Our starting design is a 63-residue helical minibinder that lays its second and third helices against WalR, a bacterial transcriptional regulator.

The WalR sequence is: MKKTVLVIDDSAPIRFLLEAMLGKEYAVVSAADGFSALAWLSKGNTADCIVTDLQMPNIDGWELLEHLSGSGLYQDIPVIVLSGYMEANLSELSARFNNVHAFAQKPFDPTELMSTVGRIVSRQYTTV

The starting binder is: SAIVRYFNPAEREEYDKLEEGFNSYKAQVPTIDGDTRRRQKAGMAYAAMVLREMREKKDRELQ

Co-folded model of the target and the binder:
Amino acid sequence: MKKTVLVIDDSAPIRFLLEAMLGKEYAVVSAADGFSALAWLSKGNTADCIVTDLQMPNIDGWELLEHLSGSGLYQDIPVIVLSGYMEANLSELSARFNNVHAFAQKPFDPTELMSTVGRIVSRQYTTV
Amino acid sequence: SAIVRYFNPAEREEYDKLEEGFNSYKAQVPTIDGDTRRRQKAGMAYAAMVLREMREKKDRELQ
């Protein structure tokens, strides 16, 4: 069965592009903010990978990462961070959150992002 | 394209949002950074491809 990717971005056009791209190979669930993403997870859902923006209304990406990394249920879900031009934050994020596995720059190249997702999802042999 | 008028409501919502995605990439200010320009063009090309596939699929369904 398809692996599941949870996509979190407050820009609807960006979420739809990510859905169209990733939906070719993955089951995609999108959320407009961190609160909606956490609500979806709290209903007993899970993901094999999370792709999230950092700057979002309500619960921003930093708050989201804190919730995920502090949860016994979600701390092992690998996270890819989409970043505009905050290159200085990569080192800080990686040092602070073990579940952040990669960065992708905005605007993103669909082929490069698909390759990153594939590498991360395949490393997570999560069949138990 | 005229074919879009035959989309059902769900298809039309998806198409319109994908078209917004294309326009979002297109509206980003061109940069002298060649790598950023390359990624912008790649995203636009991908979105255009998906929009075209949706139109072509509808066209085949109507034949």

Helix 2 of the binder covers a nonpolar patch around the target's Pro13, Phe16 and Leu17. Helix 3 runs from the target's loop at Pro107, past its acidic Asp109 and Glu112, to its Lys24. Every structure and binding change here is computed, with nothing measured. Each step mutates the best design so far, the incumbent, and is judged against it.

We begin with Y25F and R38H, and predicted affinity falls. The binder's Tyr25 hydrogen-bonds to the backbone of the target's Phe108, while Arg38 forms salt bridges with Asp109 and Glu112. Phenylalanine lacks the hydroxyl and histidine is mostly uncharged, so either loss could matter. The variant cannot be placed reliably, leaving its own contacts unknown.

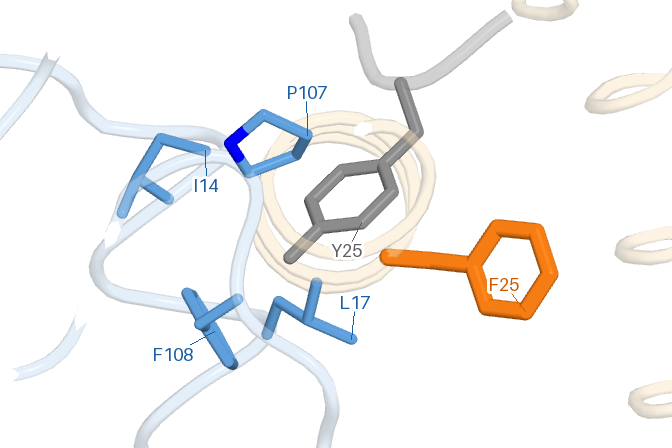
Y25F is overlaid on the earlier pose near Leu17, Pro107 and Phe108, with the old side chain gray, the new one orange and target residues blue. Only one of the repeated predictions is pictured each time, with dashes for its possible hydrogen bonds; only those that persist from model to model count as bonds in the text.

Next, E14Q with A47Q is expected to reduce affinity sharply. Glu14 rests against the target's Phe16, and Ala47 grazes its Leu17. No dependable pose emerges, but a polar glutamine beside that leucine is one plausible cost.

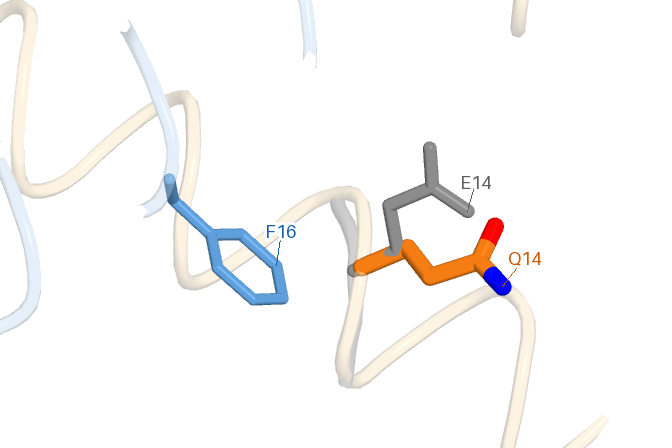
E14Q is overlaid beside the target's Phe16.

With E20Y, G43L and Y46I, predicted affinity falls steeply. In the incumbent, Glu20 meets the target's Pro13, Gly43 skims Phe108 and Pro110, and Tyr46 covers Met21 and Pro110. Leucine may crowd the loop, or isoleucine may fail to replace the ring; the variant's placement is too uncertain to tell.

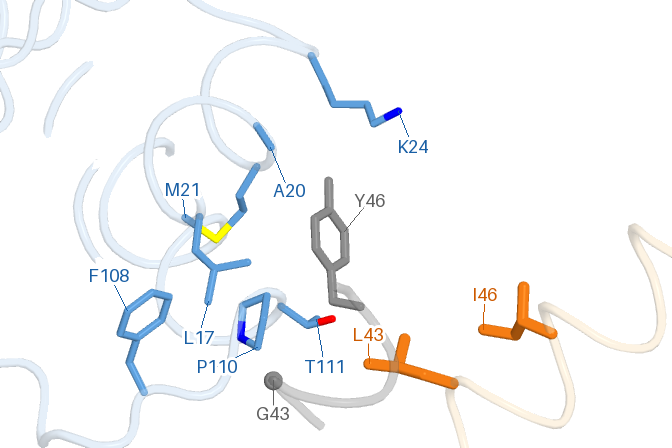
Y46I and G43L are superimposed near the target's Met21, Phe108 and Pro110.

Pairing E20L with Q28W also brings a large fall in predicted affinity. Glu20 again gives way beside the target's Pro13, and Gln28, a binder loop residue just reaching Pro107, becomes much bulkier. Without a trustworthy pose, the contacts offer no clear explanation.

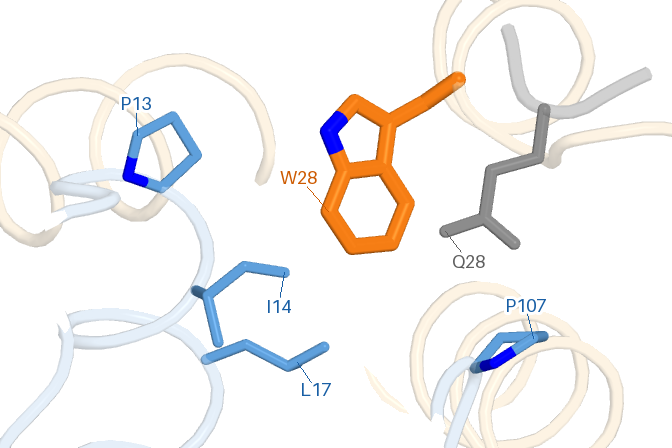
Q28W is overlaid near the target's Pro13, Ile14 and Pro107.

R39P alone is expected to reduce affinity. Arg39 lies against the target's Gln105 and Asp109 and hydrogen-bonds to the backbone of Pro107. The new geometry is unresolved, but proline cannot donate that bond and may distort helix 3.

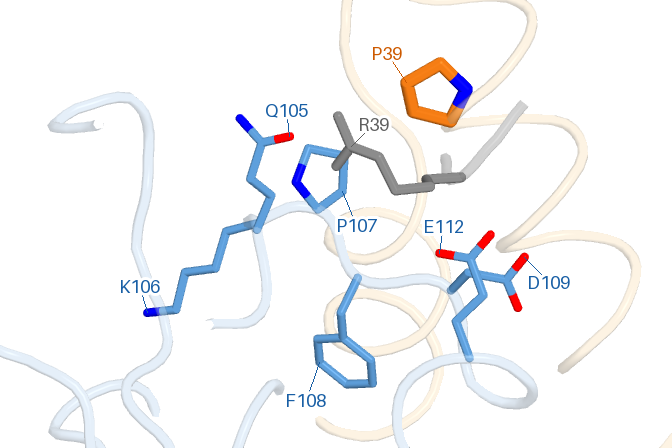
R39P is superimposed beside the target's Gln105, Pro107 and Asp109.

Now take Y25E: predicted affinity falls. Besides its hydrogen bond, Tyr25 sets its ring against the target's Leu17 and Pro107. Glutamate would bring a charge to these nonpolar neighbours, a likely mismatch, although we have no firm pose.

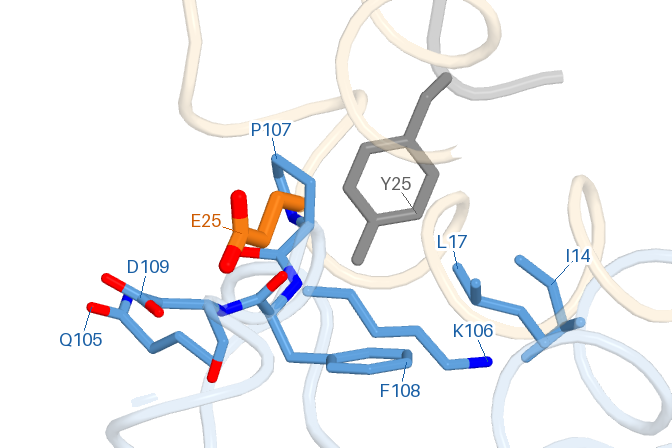
Y25E is overlaid among the target's Leu17, Pro107 and Phe108.

E14D together with Y25R is expected to reduce affinity greatly. Aspartate shortens the side chain beside the target's Phe16, and arginine replaces the ring at Leu17 and Pro107. This complex is uncertain too, but the result fits the idea that position 25 dislikes either charge.

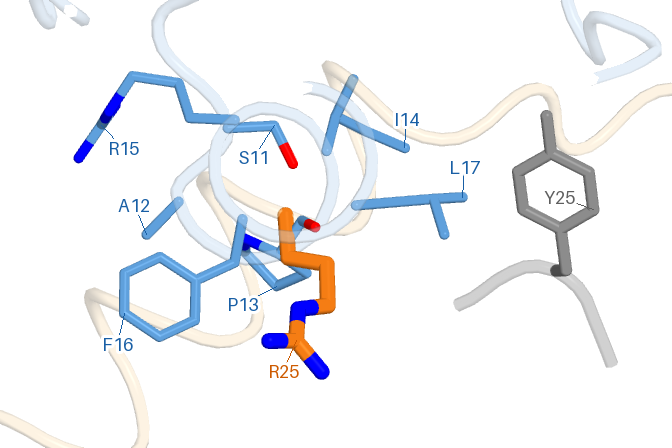
Y25R is superimposed near the target's Pro13, Ile14 and Leu17.

The next step is R39K, and predicted affinity falls. Lysine keeps the charge, yet no reliable pose results. Arginine's reach and flat hydrogen-bonding head probably suit the target's backbone at Pro107 in a way that charge alone cannot.

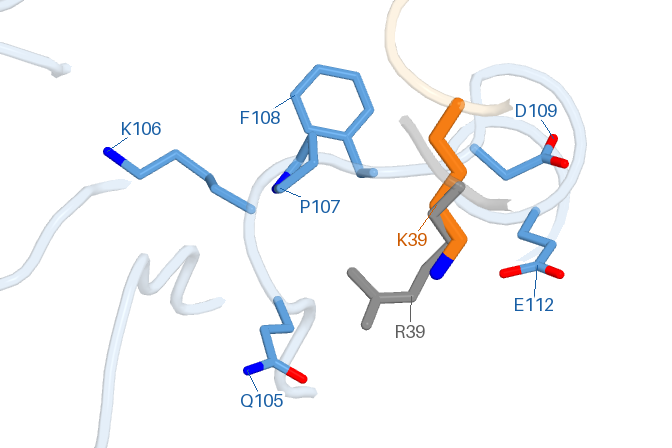
R39K appears beside the target's Gln105, Pro107 and Asp109.

With A42Y, predicted affinity falls a long way. Ala42 sits against the target's Asp109, where a methyl group fits and an aromatic ring may not. Crowding is only an inference, since the variant has no settled position.

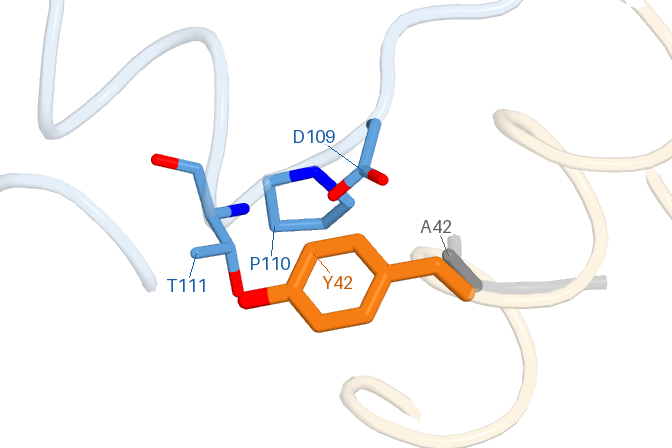
A42Y is overlaid next to the target's Asp109, Pro110 and Thr111.

K17L, G43I and Y46M are jointly expected to reduce affinity. They replace the lysine touching the target's Phe16, add a branched side chain near Phe108, and remove the ring from Met21 and Pro110. The new contacts are unclear, and we cannot divide the blame.

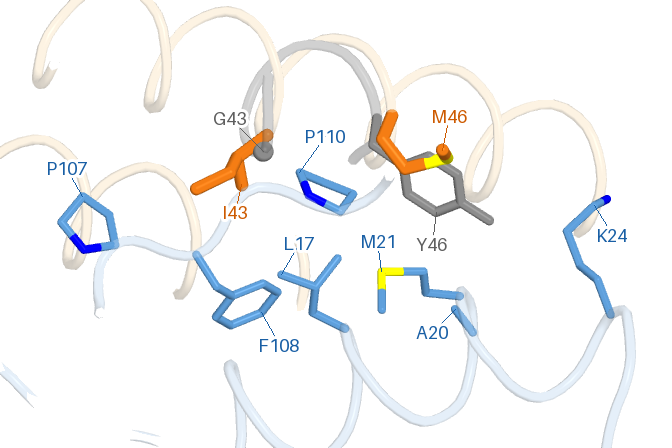
Y46M and G43I are shown with the target's Met21, Phe108 and Pro110.

Predicted affinity falls heavily with R38L, A47I and E53F. Position 47 grows beside the target's Leu17, while Arg38 and Glu53 give up the charges that pair with Asp109, Glu112 and Lys24. Losing those salt bridges is a plausible cause, though no mutation is isolated and the pose is doubtful.

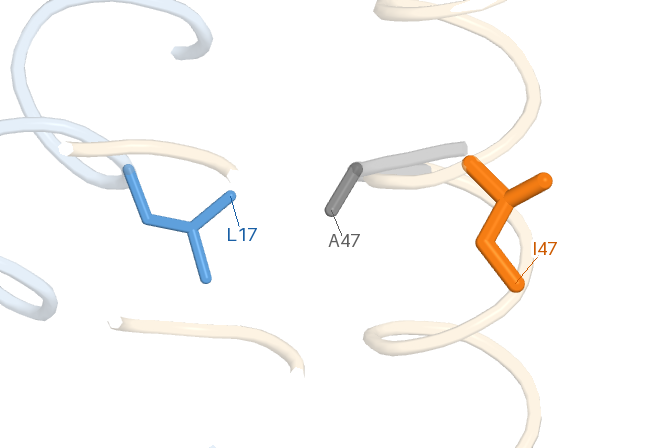
A47I is superimposed beside the target's Leu17.

Y25L plus Y46V is expected to reduce affinity substantially. Between them, these tyrosines cover the target's Leu17, Met21, Pro107 and Pro110. The variant finds no convincing fit, perhaps because smaller side chains, however hydrophobic, cannot span that surface.

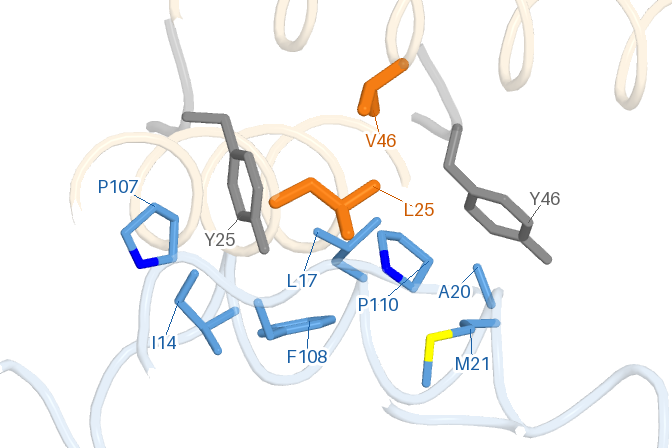
Y46V and Y25L are overlaid near the target's Leu17, Met21, Pro107 and Pro110.

K17L now comes by itself, and predicted affinity falls. Lys17 leans on the target's Phe16, and its long chain and positive tip may suit an aromatic ring better than branched leucine does. We cannot place the variant securely, and the starting design remains the incumbent.

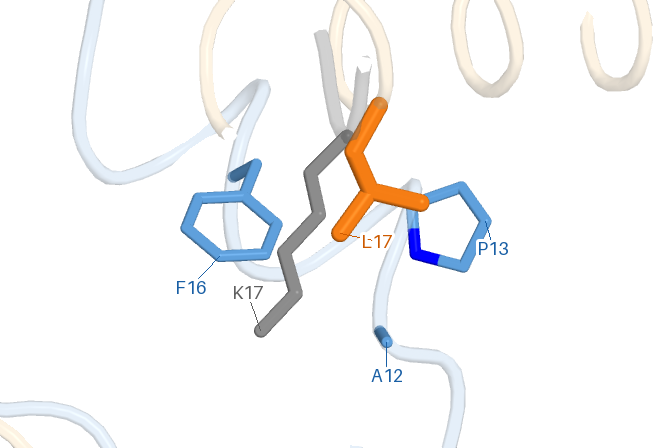
K17L appears with the target's Ala12, Pro13 and Phe16.

With G21L, predicted affinity rises sharply. Gly21 hardly reaches the target's Pro13, whereas leucine nestles against Pro13, Ile14 and Leu17, apparently filling a gap over nonpolar surface. Leucine also favors a helix more than glycine does. Elsewhere, the binder's Arg39 gains a hydrogen bond to the backbone of Gln105 and stops resting against Asp109. This variant becomes the incumbent.

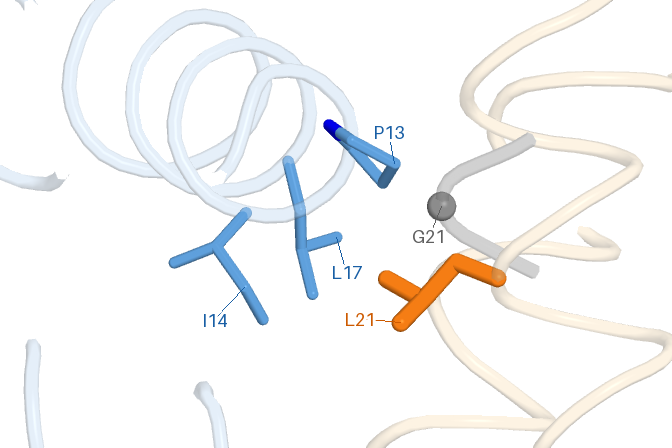
G21L is shown with the target's Pro13, Ile14 and Leu17.

On that background, E13Y is expected to reduce affinity strongly. The binder's Glu13 touches the target's Phe16, which would seem a reasonable neighbour for tyrosine. The variant has no reliable pose, and the old contact does not explain the loss.

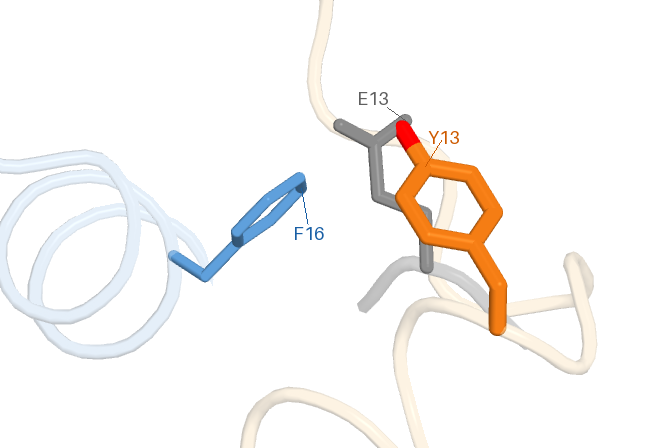
E13Y is overlaid beside the target's Phe16.

Then come E14R and G43A, and predicted affinity rises. Arg14 keeps the contact with the target's Phe16 and adds a salt bridge to Glu19, which the old glutamate may have repelled. Ala43, like glycine, only brushes Phe108 and Pro110, and Arg39 loses its bond to Gln105. The salt bridge is an appealing explanation, but alanine might also steady helix 3. Both mutations are carried forward.

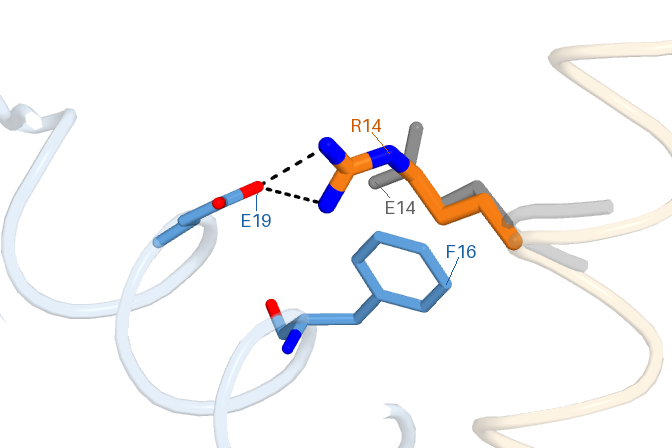
E14R appears with the target's Phe16 and Glu19.

Combining E13Y, A47I and D59A is expected to enhance affinity. Ile47 presses against the target's Leu17, which alanine scarcely reached, and Tyr13 retains the contact with Phe16. Position 59 has no lasting target contact before or after, and Arg39 regains its bond to Gln105. Fuller coverage of Leu17 may help, but E13Y and A47I each appeared in a losing variant, so their effects may depend on the surrounding sequence. All three join the incumbent.

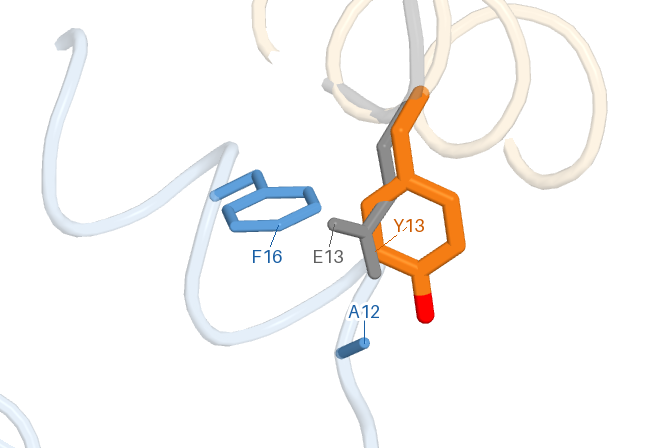
E13Y is shown beside the target's Ala12 and Phe16.

R5A, N23F and I32A leave predicted affinity essentially unchanged. These binder positions, in helix 1, helix 2 and a loop, make no persistent contact with WalR in either form, which probably explains the indifference. Arg39 picks up some packing against the target's Gln105, but the incumbent stays.

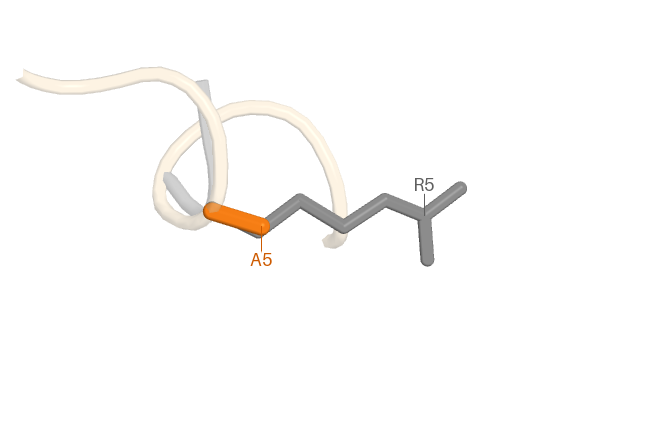
R5A is shown with no target residue near enough to draw.

With R39K and V50A, predicted affinity falls. Lys39 lies along the target's Pro107, Phe108 and Asp109 but lacks arginine's hydrogen bonds to the backbone of Gln105 and Pro107. Ala50 only grazes the target's Ala20, which valine covered. Elsewhere, the binder's Tyr13 and Ala43 gain contact with Ala12 and Pro110 respectively, while Ala42 loses Asp109 and Tyr46 loses Leu17. The missing bonds fit the earlier result for R39K alone, though V50A may contribute. Neither is kept.

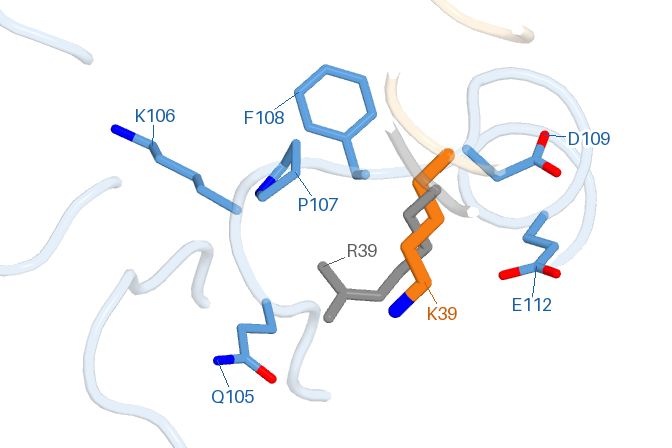
R39K appears with the target's Gln105, Pro107, Phe108 and Asp109.

The best design overall therefore carries E13Y, E14R, G21L, G43A, A47I and D59A, and its predicted affinity is far above that of the start.

Its sequence is: SAIVRYFNPAERYRYDKLEELFNSYKAQVPTIDGDTRRRQKAAMAYIAMVLREMREKKARELQ

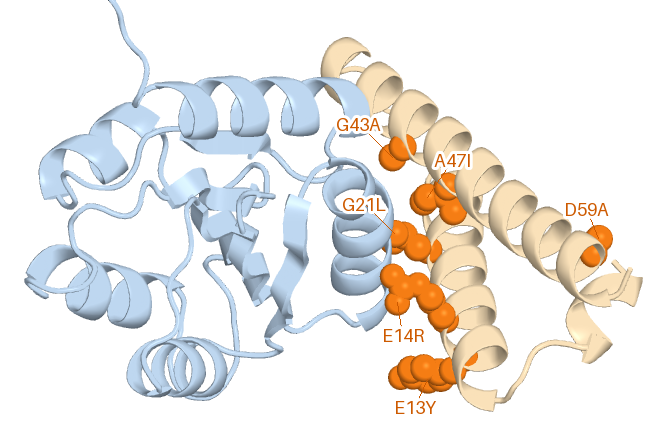
The final complex shows WalR in pale blue and the binder in pale orange, with side chains that differ from the start as orange spheres.

So what does WalR want from a binder? On helix 2, the predictions most clearly favor leucine at position 21, filling the space over the target's Pro13, Ile14 and Leu17. Around the target's Phe16, the favored design keeps Leu18 and uses long, positive side chains: Lys17, and Arg14, which also reaches Glu19. Tyrosine is preferred at position 25, where it still meets Pro107 in the final complex, although its original hydrogen bond is no longer seen.

On helix 3, the predictions favor arginine at 39 for bonding to the target's backbone, and small residues at 42 and 43 against its loop. Evidence from combined mutations supports Tyr46, Ile47 and Val50 over the target's Leu17, Ala20 and Met21, flanked by Arg38 facing Asp109 and Glu112, and Glu53 facing Lys24.

The predictions argue against bulk at 42 or 43, replacing the tyrosines at 25 and 46, removing those flanking charges, and treating lysine as a stand-in for Arg39. They support tyrosine at 13 only in company with other changes, so judge each mutation in the design that will carry it.